Student: A tryptophan, near the start of a short helix, stands out at this site on the DUF6950 domain-containing protein from Sphingomonas.

The target's sequence is MTANPDWPDHCADRAAGHVLAASGVDVWAILDAPPPRSWRDAAALYRRHGVRSLSELVSRALGPSLSPLLARRGDIVRRGWALGICAGEVATFFGGNAVSMAEVEEAWRIDDADVIQCKLERAP

The starting minibinder is MTDEIFEEFADVGDELQKEYKNGEIKDKKEFPEKLIKKLAKIIKKEKGLSKEEKKELIELGTALAFFFISDDPETFSEAHLEFVELVLN

The predicted pose of the binder on its target:
Amino acid sequence: MTANPDWPDHCADRAAGHVLAASGVDVWAILDAPPPRSWRDAAALYRRHGVRSLSELVSRALGPSLSPLLARRGDIVRRGWALGICAGEVATFFGGNAVSMAEVEEAWRIDDADVIQCKLERAP
Amino acid sequence: MTDEIFEEFADVGDELQKEYKNGEIKDKKEFPEKLIKKLAKIIKKEKGLSKEEKKELIELGTALAFFFISDDPETFSEAHLEFVELVLN
């Protein structure tokens, strides 16, 4: 089955695309799943990894989160159930909204592929 | 959570995907409201669910809605609160 062109854009897919472009890391390969193309696919992904939150899912792909105070430009950020990108003093979200980094709740470092792989090999 | 409830959740998602493909849903901001209303009916129809089991299903449903509609941090917080009210109140 090809990509689903009738799905609306969503922040998880956009975040994955950003990580791939910035670092060459394919987060769906890390999660051992194809990119979800339906709510059914997403539900199966959460069940497969035993996660119940966006924070837990992103951490499974990118390693432990870090304080937003330590975020660098290009890092993935979260506010509530939305993912975005640190742009310095502000974070930009994939719907076009921007907020101060002071309002960001979590961040994940965009490491190159070798660093991500080391983090994954040390995870249980 | 039983496989039947999981399948019912997935079926709702499949239904909304068809509505979007067919042009019946034109604005993705409609998804949270439609999704949570349908999922809430499923949860309320299931007899014997504890309050904790309902909370787990609410969290899963919210996370699934986020996967497809997460452009605006405030919109998802509002949808989650509405979902809680529909299921637990």
């Amino acid at each position: 089955m090809t990509a689903n062109p009738d799905w609306p854009d969503h922040c998880a897919d956009r975040a994955a695309g950003h990580v791939l472009a910035a670092s060459g890391v394919d987060v769906w390969a890390i999660l051992d799943a194809p990119p979800p193309r339906s709510w059914r696919d997403a539900a199966a992904l959460y069940r497969r990894h035993g996660v119940r939150s966006l924070s837990e899912l992103v951490s499974r792909a990118l390693g432990p989160s870090l304080s937003p105070l330590l975020a660098r430009r290009g890092d993935i950020v979260r506010r509530g159930w939305a993912l975005g990108i640190c742009a310095g003093e502000v974070a930009t979200f994939f719907g076009g909204n921007a907020v101060s980094m002071a309002e960001v709740e979590e961040a994940w470092r965009i490491d190159d592929a070798d660093v991500i792989q080391c983090k994954l090999e040390r995870a249980p | 959570m039983t496989d039947e409830i999981f399948e019912e959740f997935a079926d709702v998602g499949d239904e909304l995907q068809k509505e979007y493909k067919n042009g019946e849903i034109k604005d993705k901001k409609e998804f949270p409201e439609k999704l949570i209303k349908k999922l809430a009916k499923i949860i309320k129809k299931e007899k014997g669910l504890s309050k904790e089991e309902k909370k787990e299903l609410i969290e899963l449903g919210t996370a699934l809605a986020f996967f497809f509609i997460s452009d605006d941090p405030e919109t998802f917080s509002e949808a989650h609160l509405e979902f809680v009210e529909l299921v637990l109140n």

Tutor: That is the target's W39, which meets the binder's F31, L35, L64 and F68. All structures and binding outcomes here are computed from models, not measured.

Student: Binder E56 forms a salt bridge with target R52, and binder L60 rests on target Y46. With E56L and L60F, does the binder attach better?

Tutor: No, it is predicted to attach about as before, so the start remains the working design. L56 leans on R52, and F60 reaches target A43 as well as Y46. Added packing may offset the lost charge pair.

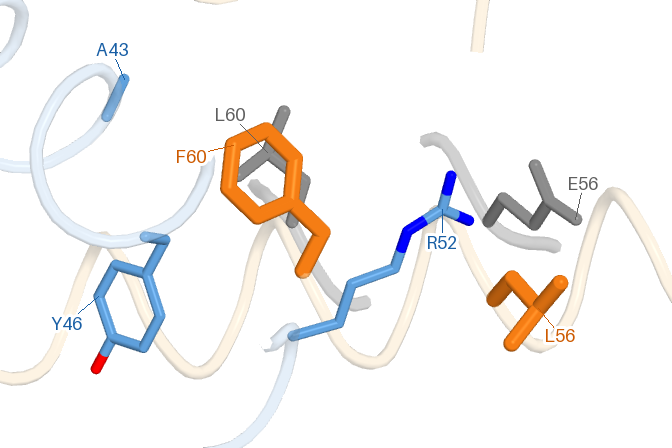
E56L and L60F beside target A43, Y46 and R52, with old side chains gray, new ones orange and target residues blue. Only one of the repeated predictions is pictured each time, with dashes for its possible hydrogen bonds; a bond that most other predictions lack is treated as absent in the text.

Student: Binder D14 pairs with target R40, E59 grazes target R52, and D71 touches target G95. Would D14L, E59S and D71H help or hurt?

Tutor: They hurt badly in the prediction. The mutant has no reliable placement on the target, so losing the R40 pairing is only a possible cause.

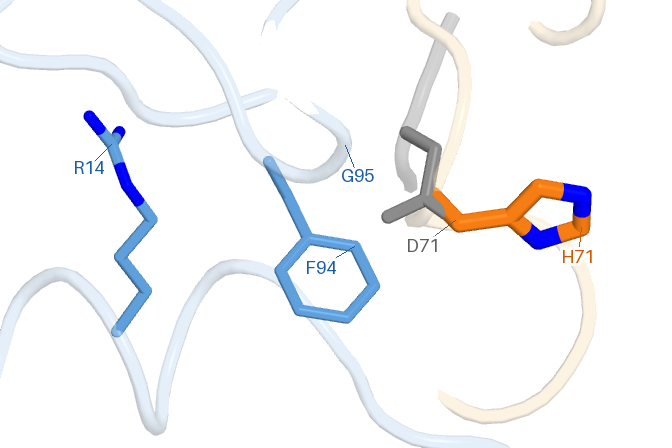
D71H near target R14, F94 and G95.

Student: Binder Q17 meets target W7, R37 and S38, K21 touches target D6, and F67 nestles among target A12, P36, A42, Y46 and L57. Do Q17F, K21E and F67Q strengthen binding?

Tutor: No, predicted binding gets weaker, and the arrangement is uncertain. Polar glutamine may suit that greasy pocket poorly, though the other edits could contribute.

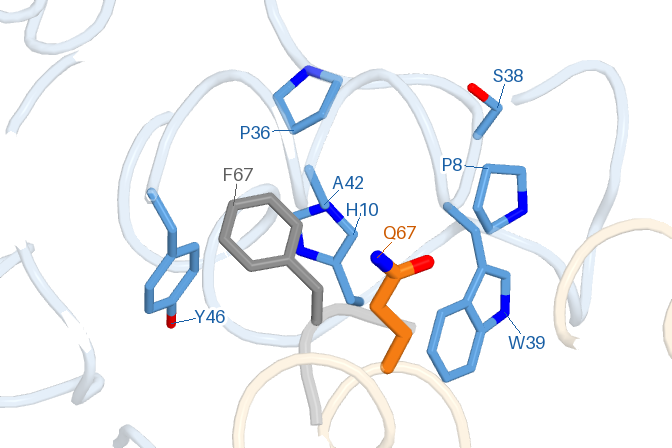
F67Q near target P36, W39, A42 and Y46.

Student: Binder F66, next to F67, lies against target C11, L54 and W81. Does the mutant with F66G and F67M enhance binding?

Tutor: No, modelled binding is essentially unaltered. G66 only brushes C11 and W81, while M67 keeps A42 and Y46. The contacts don't explain why losing both rings costs so little.

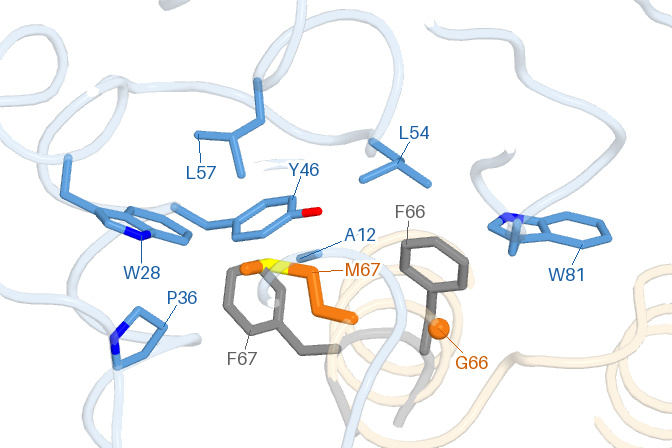
F66G and F67M near target A12, Y46, L54 and W81.

Student: Binder F6 touches target R47, K21 meets target D6, and D72 skims target N97. After F6P, K21Y and D72H, is attachment better?

Tutor: No, the binder is expected to attach less well, and its position is unclear. Proline may disturb the first helix, but nothing isolates that edit.

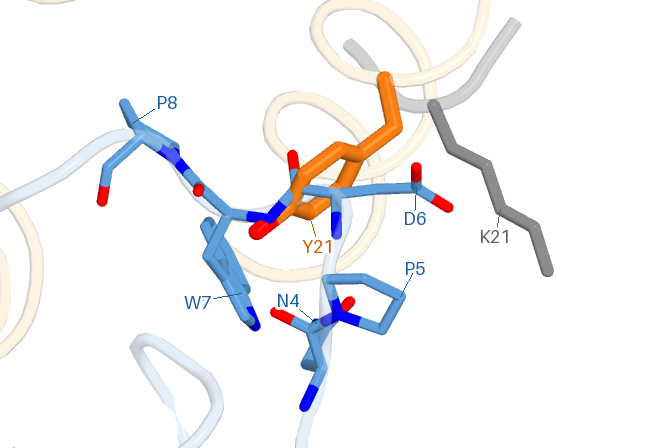
K21Y, laid onto the earlier design's pose, near target D6, W7 and P8.

Student: Binder Y20 sits against target P8. Would Y20L help or hurt?

Tutor: Neither, really, by the prediction. Leucine also reaches P8, so that contact seems not to need a ring.

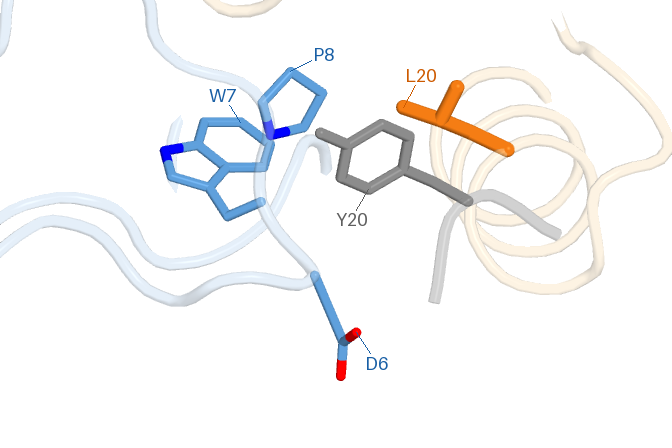
Y20L beside target D6, W7 and P8.

Student: Binder T62 touches target W81, S70 touches target C11, and E74 pairs with target R79. Do T62M, S70P and E74D strengthen binding?

Tutor: Yes, they strengthen predicted binding, and all enter the working design. M62 stays on W81, while P70 and D74 make only faint contact. Binder D71 now meets C11, and binder A63's backbone hydrogen-bonds to target Y46. Methionine may cover the tryptophan better, or proline may stiffen the loop, but the credit can't be divided.

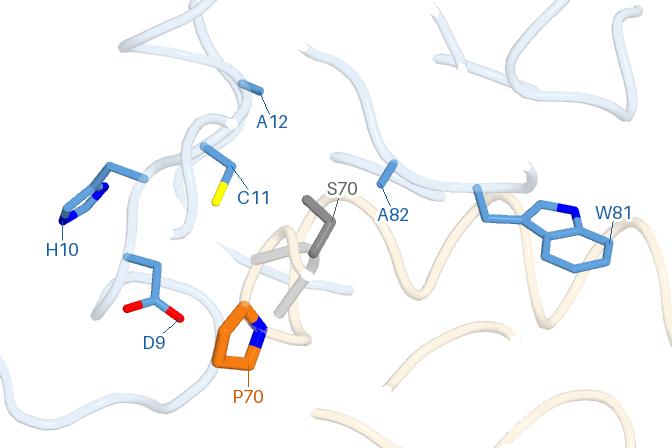
S70P near target H10, C11 and A12.

Student: Binder F68 now rests on target W39. Does F68I enhance binding?

Tutor: No, computed binding is about the same, so F68 stays. Isoleucine also lies against W39, suggesting that another bulky hydrophobic group can serve.

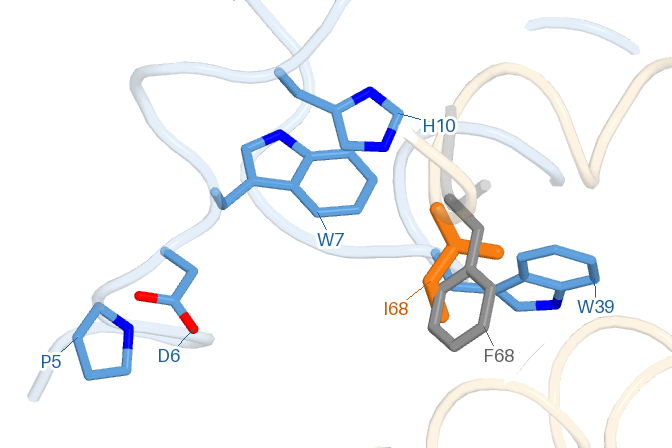
F68I near target W7, H10 and W39.

Student: Binder D71 contacts target C11, A82, L83, F93 and F94, with hydrogen bonds to the backbone of L83, F94 and G95. Does the binder attach better after D71L?

Tutor: Yes, it is predicted to attach better, and L71 joins the working design. Leucine merely grazes A82 and G95, so its own contacts don't explain the gain. Removing a charge from largely nonpolar surroundings may help. Elsewhere, binder D14 trades its salt bridge with target R40 for a hydrogen bond to target W39's backbone.

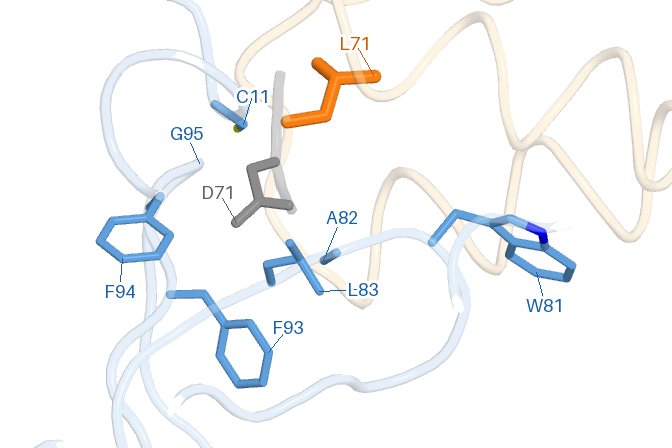
D71L near target A82, L83, F93, F94 and G95.

Student: Binder G13's backbone hydrogen-bonds to target W39, and F66 contacts target C11, A12, L54 and L83. Would G13A and F66V help or hurt?

Tutor: They hurt greatly in the model. A13 presses on W39, V66 keeps only C11, and binder D14 and Q17 lose their hydrogen bonds to W39. Since glycine at 66 was tolerated in an earlier background, lost bulk alone is a doubtful explanation. The new methyl may crowd W39, or branched valine may suit the helix poorly.

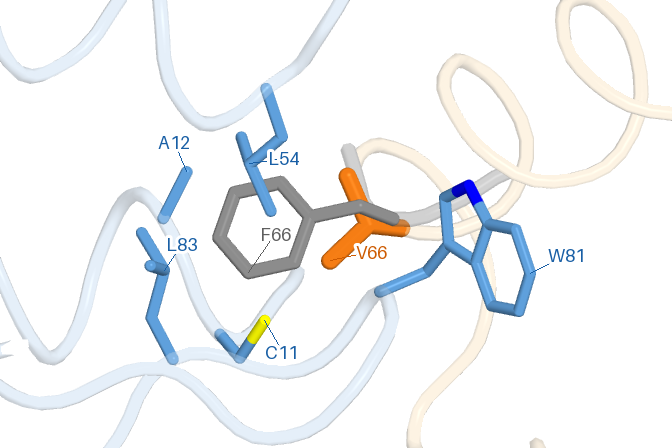
F66V near target C11, A12, L54 and L83.

Student: Binder E59 lies against target S53 and hydrogen-bonds to target W81, while F76 touches target W81 and A82. Do E59S and F76Y strengthen binding?

Tutor: No, binding is expected to weaken. Y76 keeps the same partners. S59 still touches W81 but hydrogen-bonds to target R52's backbone instead, perhaps being too short to reach the ring nitrogen.

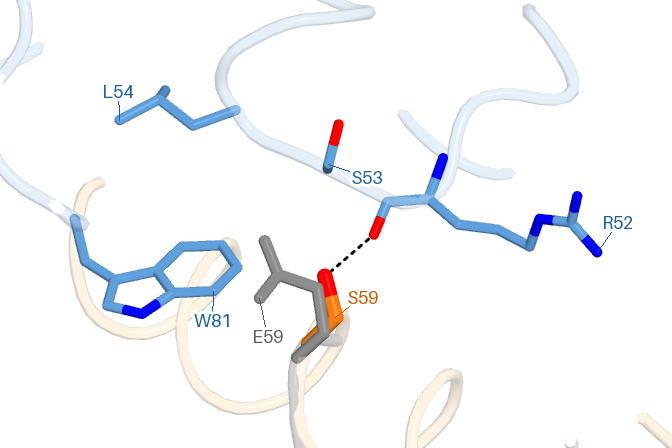
E59S near target R52, S53 and W81.

Student: Binder D14 hydrogen-bonds to target W39's backbone, and binder A65 touches W39 too. Does the D14L and A65V mutant enhance binding?

Tutor: No, it reduces predicted binding. Both new residues only skim W39. Leucine's side chain cannot accept a hydrogen bond, a plausible cause, though valine may share the blame.

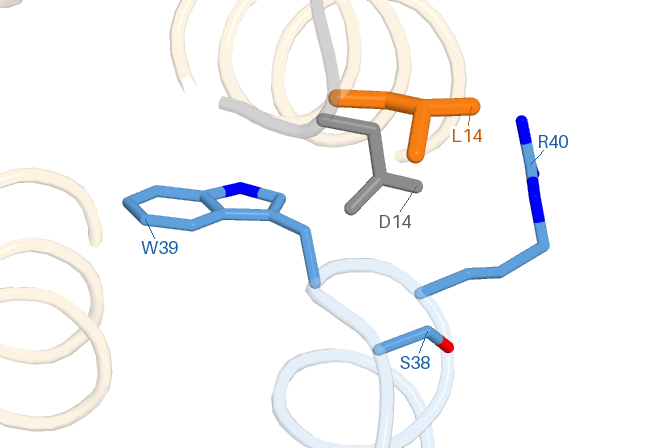
D14L beside target S38, W39 and R40.

Student: Binder E59 has that hydrogen bond to target W81. With E59N alone, is attachment better?

Tutor: No, the binder attaches less well in the model. N59 makes only glancing contact with target R52 and W81. This isolates position 59 and suggests that glutamate's reach, charge or both matter.

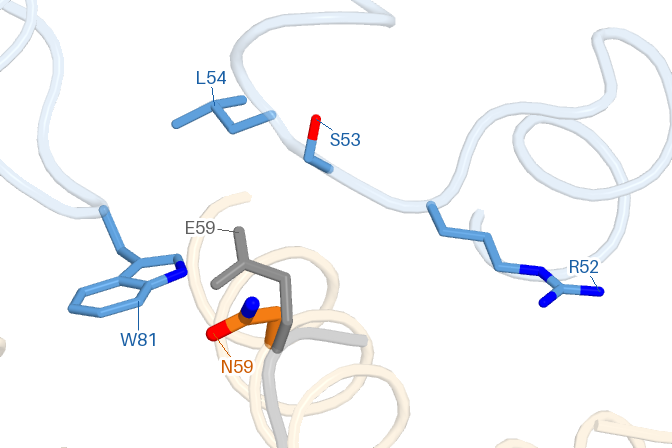
E59N near target R52, S53 and W81.

Student: Binder D11 and E56 pair with target R40 and R52 respectively, and D72 hydrogen-bonds to target G95 and N97. Would D11E, E56D and D72S help or hurt?

Tutor: Neither, as predicted binding hardly moves. Both salt bridges fade, and S72 simply rests against N97. These polar links may gain little over contact with water.

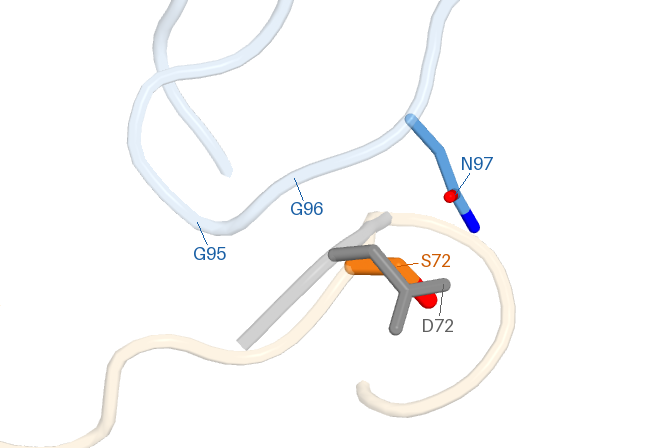
D72S beside target G95, G96 and N97.

Student: Binder E59 bonds to target W81, and F67 fills the pocket lined by target A12, W28, P36, A42, L45, Y46 and L57. Do E59Q and F67L strengthen binding?

Tutor: No, computed binding gets weaker. Q59 keeps the hydrogen bond but loses the packing. L67 gains a backbone hydrogen bond to target H10, yet retains only A42 and Y46 from the pocket. The missing charge or poorer filling could be responsible, although methionine at 67 was tolerated earlier with similarly sparse contacts.

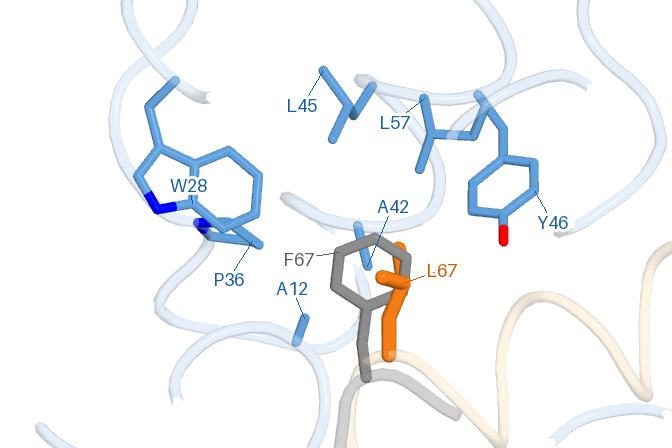
F67L among target W28, P36, A42, Y46 and L57.

Student: Binder A10 touches target W39 and R40, while binder S77 has no consistent partner. Does the mutant with A10G and S77I enhance binding?

Tutor: Yes, it enhances predicted binding, and both edits are kept. G10 just brushes target W39, R40 and A43, and I77 lies against target R79. Glycine may let the helix settle closer, while isoleucine may cover the arginine's nonpolar stem. Neither edit is seen alone.

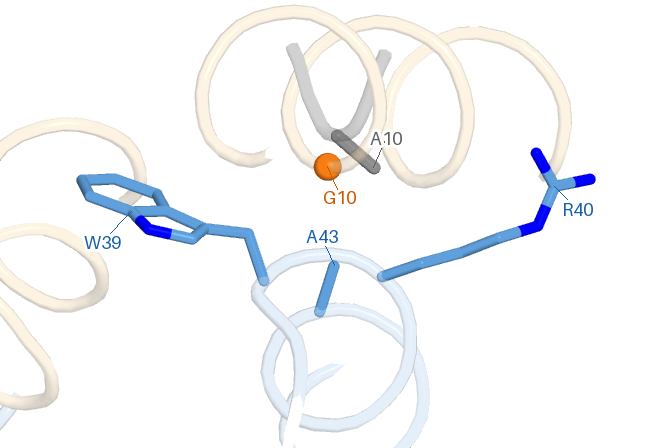
A10G beside target W39, R40 and A43.

Student: Which design comes out best?

Tutor: This last one, carrying A10G, T62M, S70P, D71L, E74D and S77I. It is predicted to bind far better than the start, with a confidently modelled interface.

Its sequence is MTDEIFEEFGDVGDELQKEYKNGEIKDKKEFPEKLIKKLAKIIKKEKGLSKEEKKELIELGMALAFFFIPLDPDTFIEAHLEFVELVLN

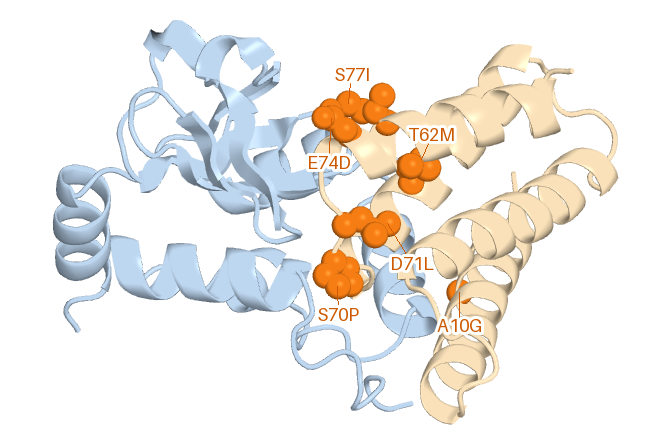
The final complex, with the target pale blue, the binder pale orange and changed side chains as orange spheres.

Student: So what does this target want from a binder?

Tutor: The predictions favor a hydrophobic core with well-placed acids. Binder F31, L35, L64 and F68 gather around target W39, and isoleucine also serves at 68. Binder F66 and F67 fill the hollows by target L54 and Y46, though neither ring is shown to be indispensable. Binder M62, F76 and H80 cover target W81.

Among the acids, the clearest preference is binder E59, hydrogen-bonded to W81. Binder D14, bonded to the backbone of target W39 and R40, also looks worth keeping, whereas the salt bridges from binder 11 and 56 seem negotiable. Leucine is favored over aspartate at binder 71.

Avoid shortening or neutralizing binder E59. With less certainty, since those edits come in groups, the predictions also discourage leucine at 14, a polar residue at 67, proline at 6, and added bulk at 10 or 13, where the binder's first helix passes target W39.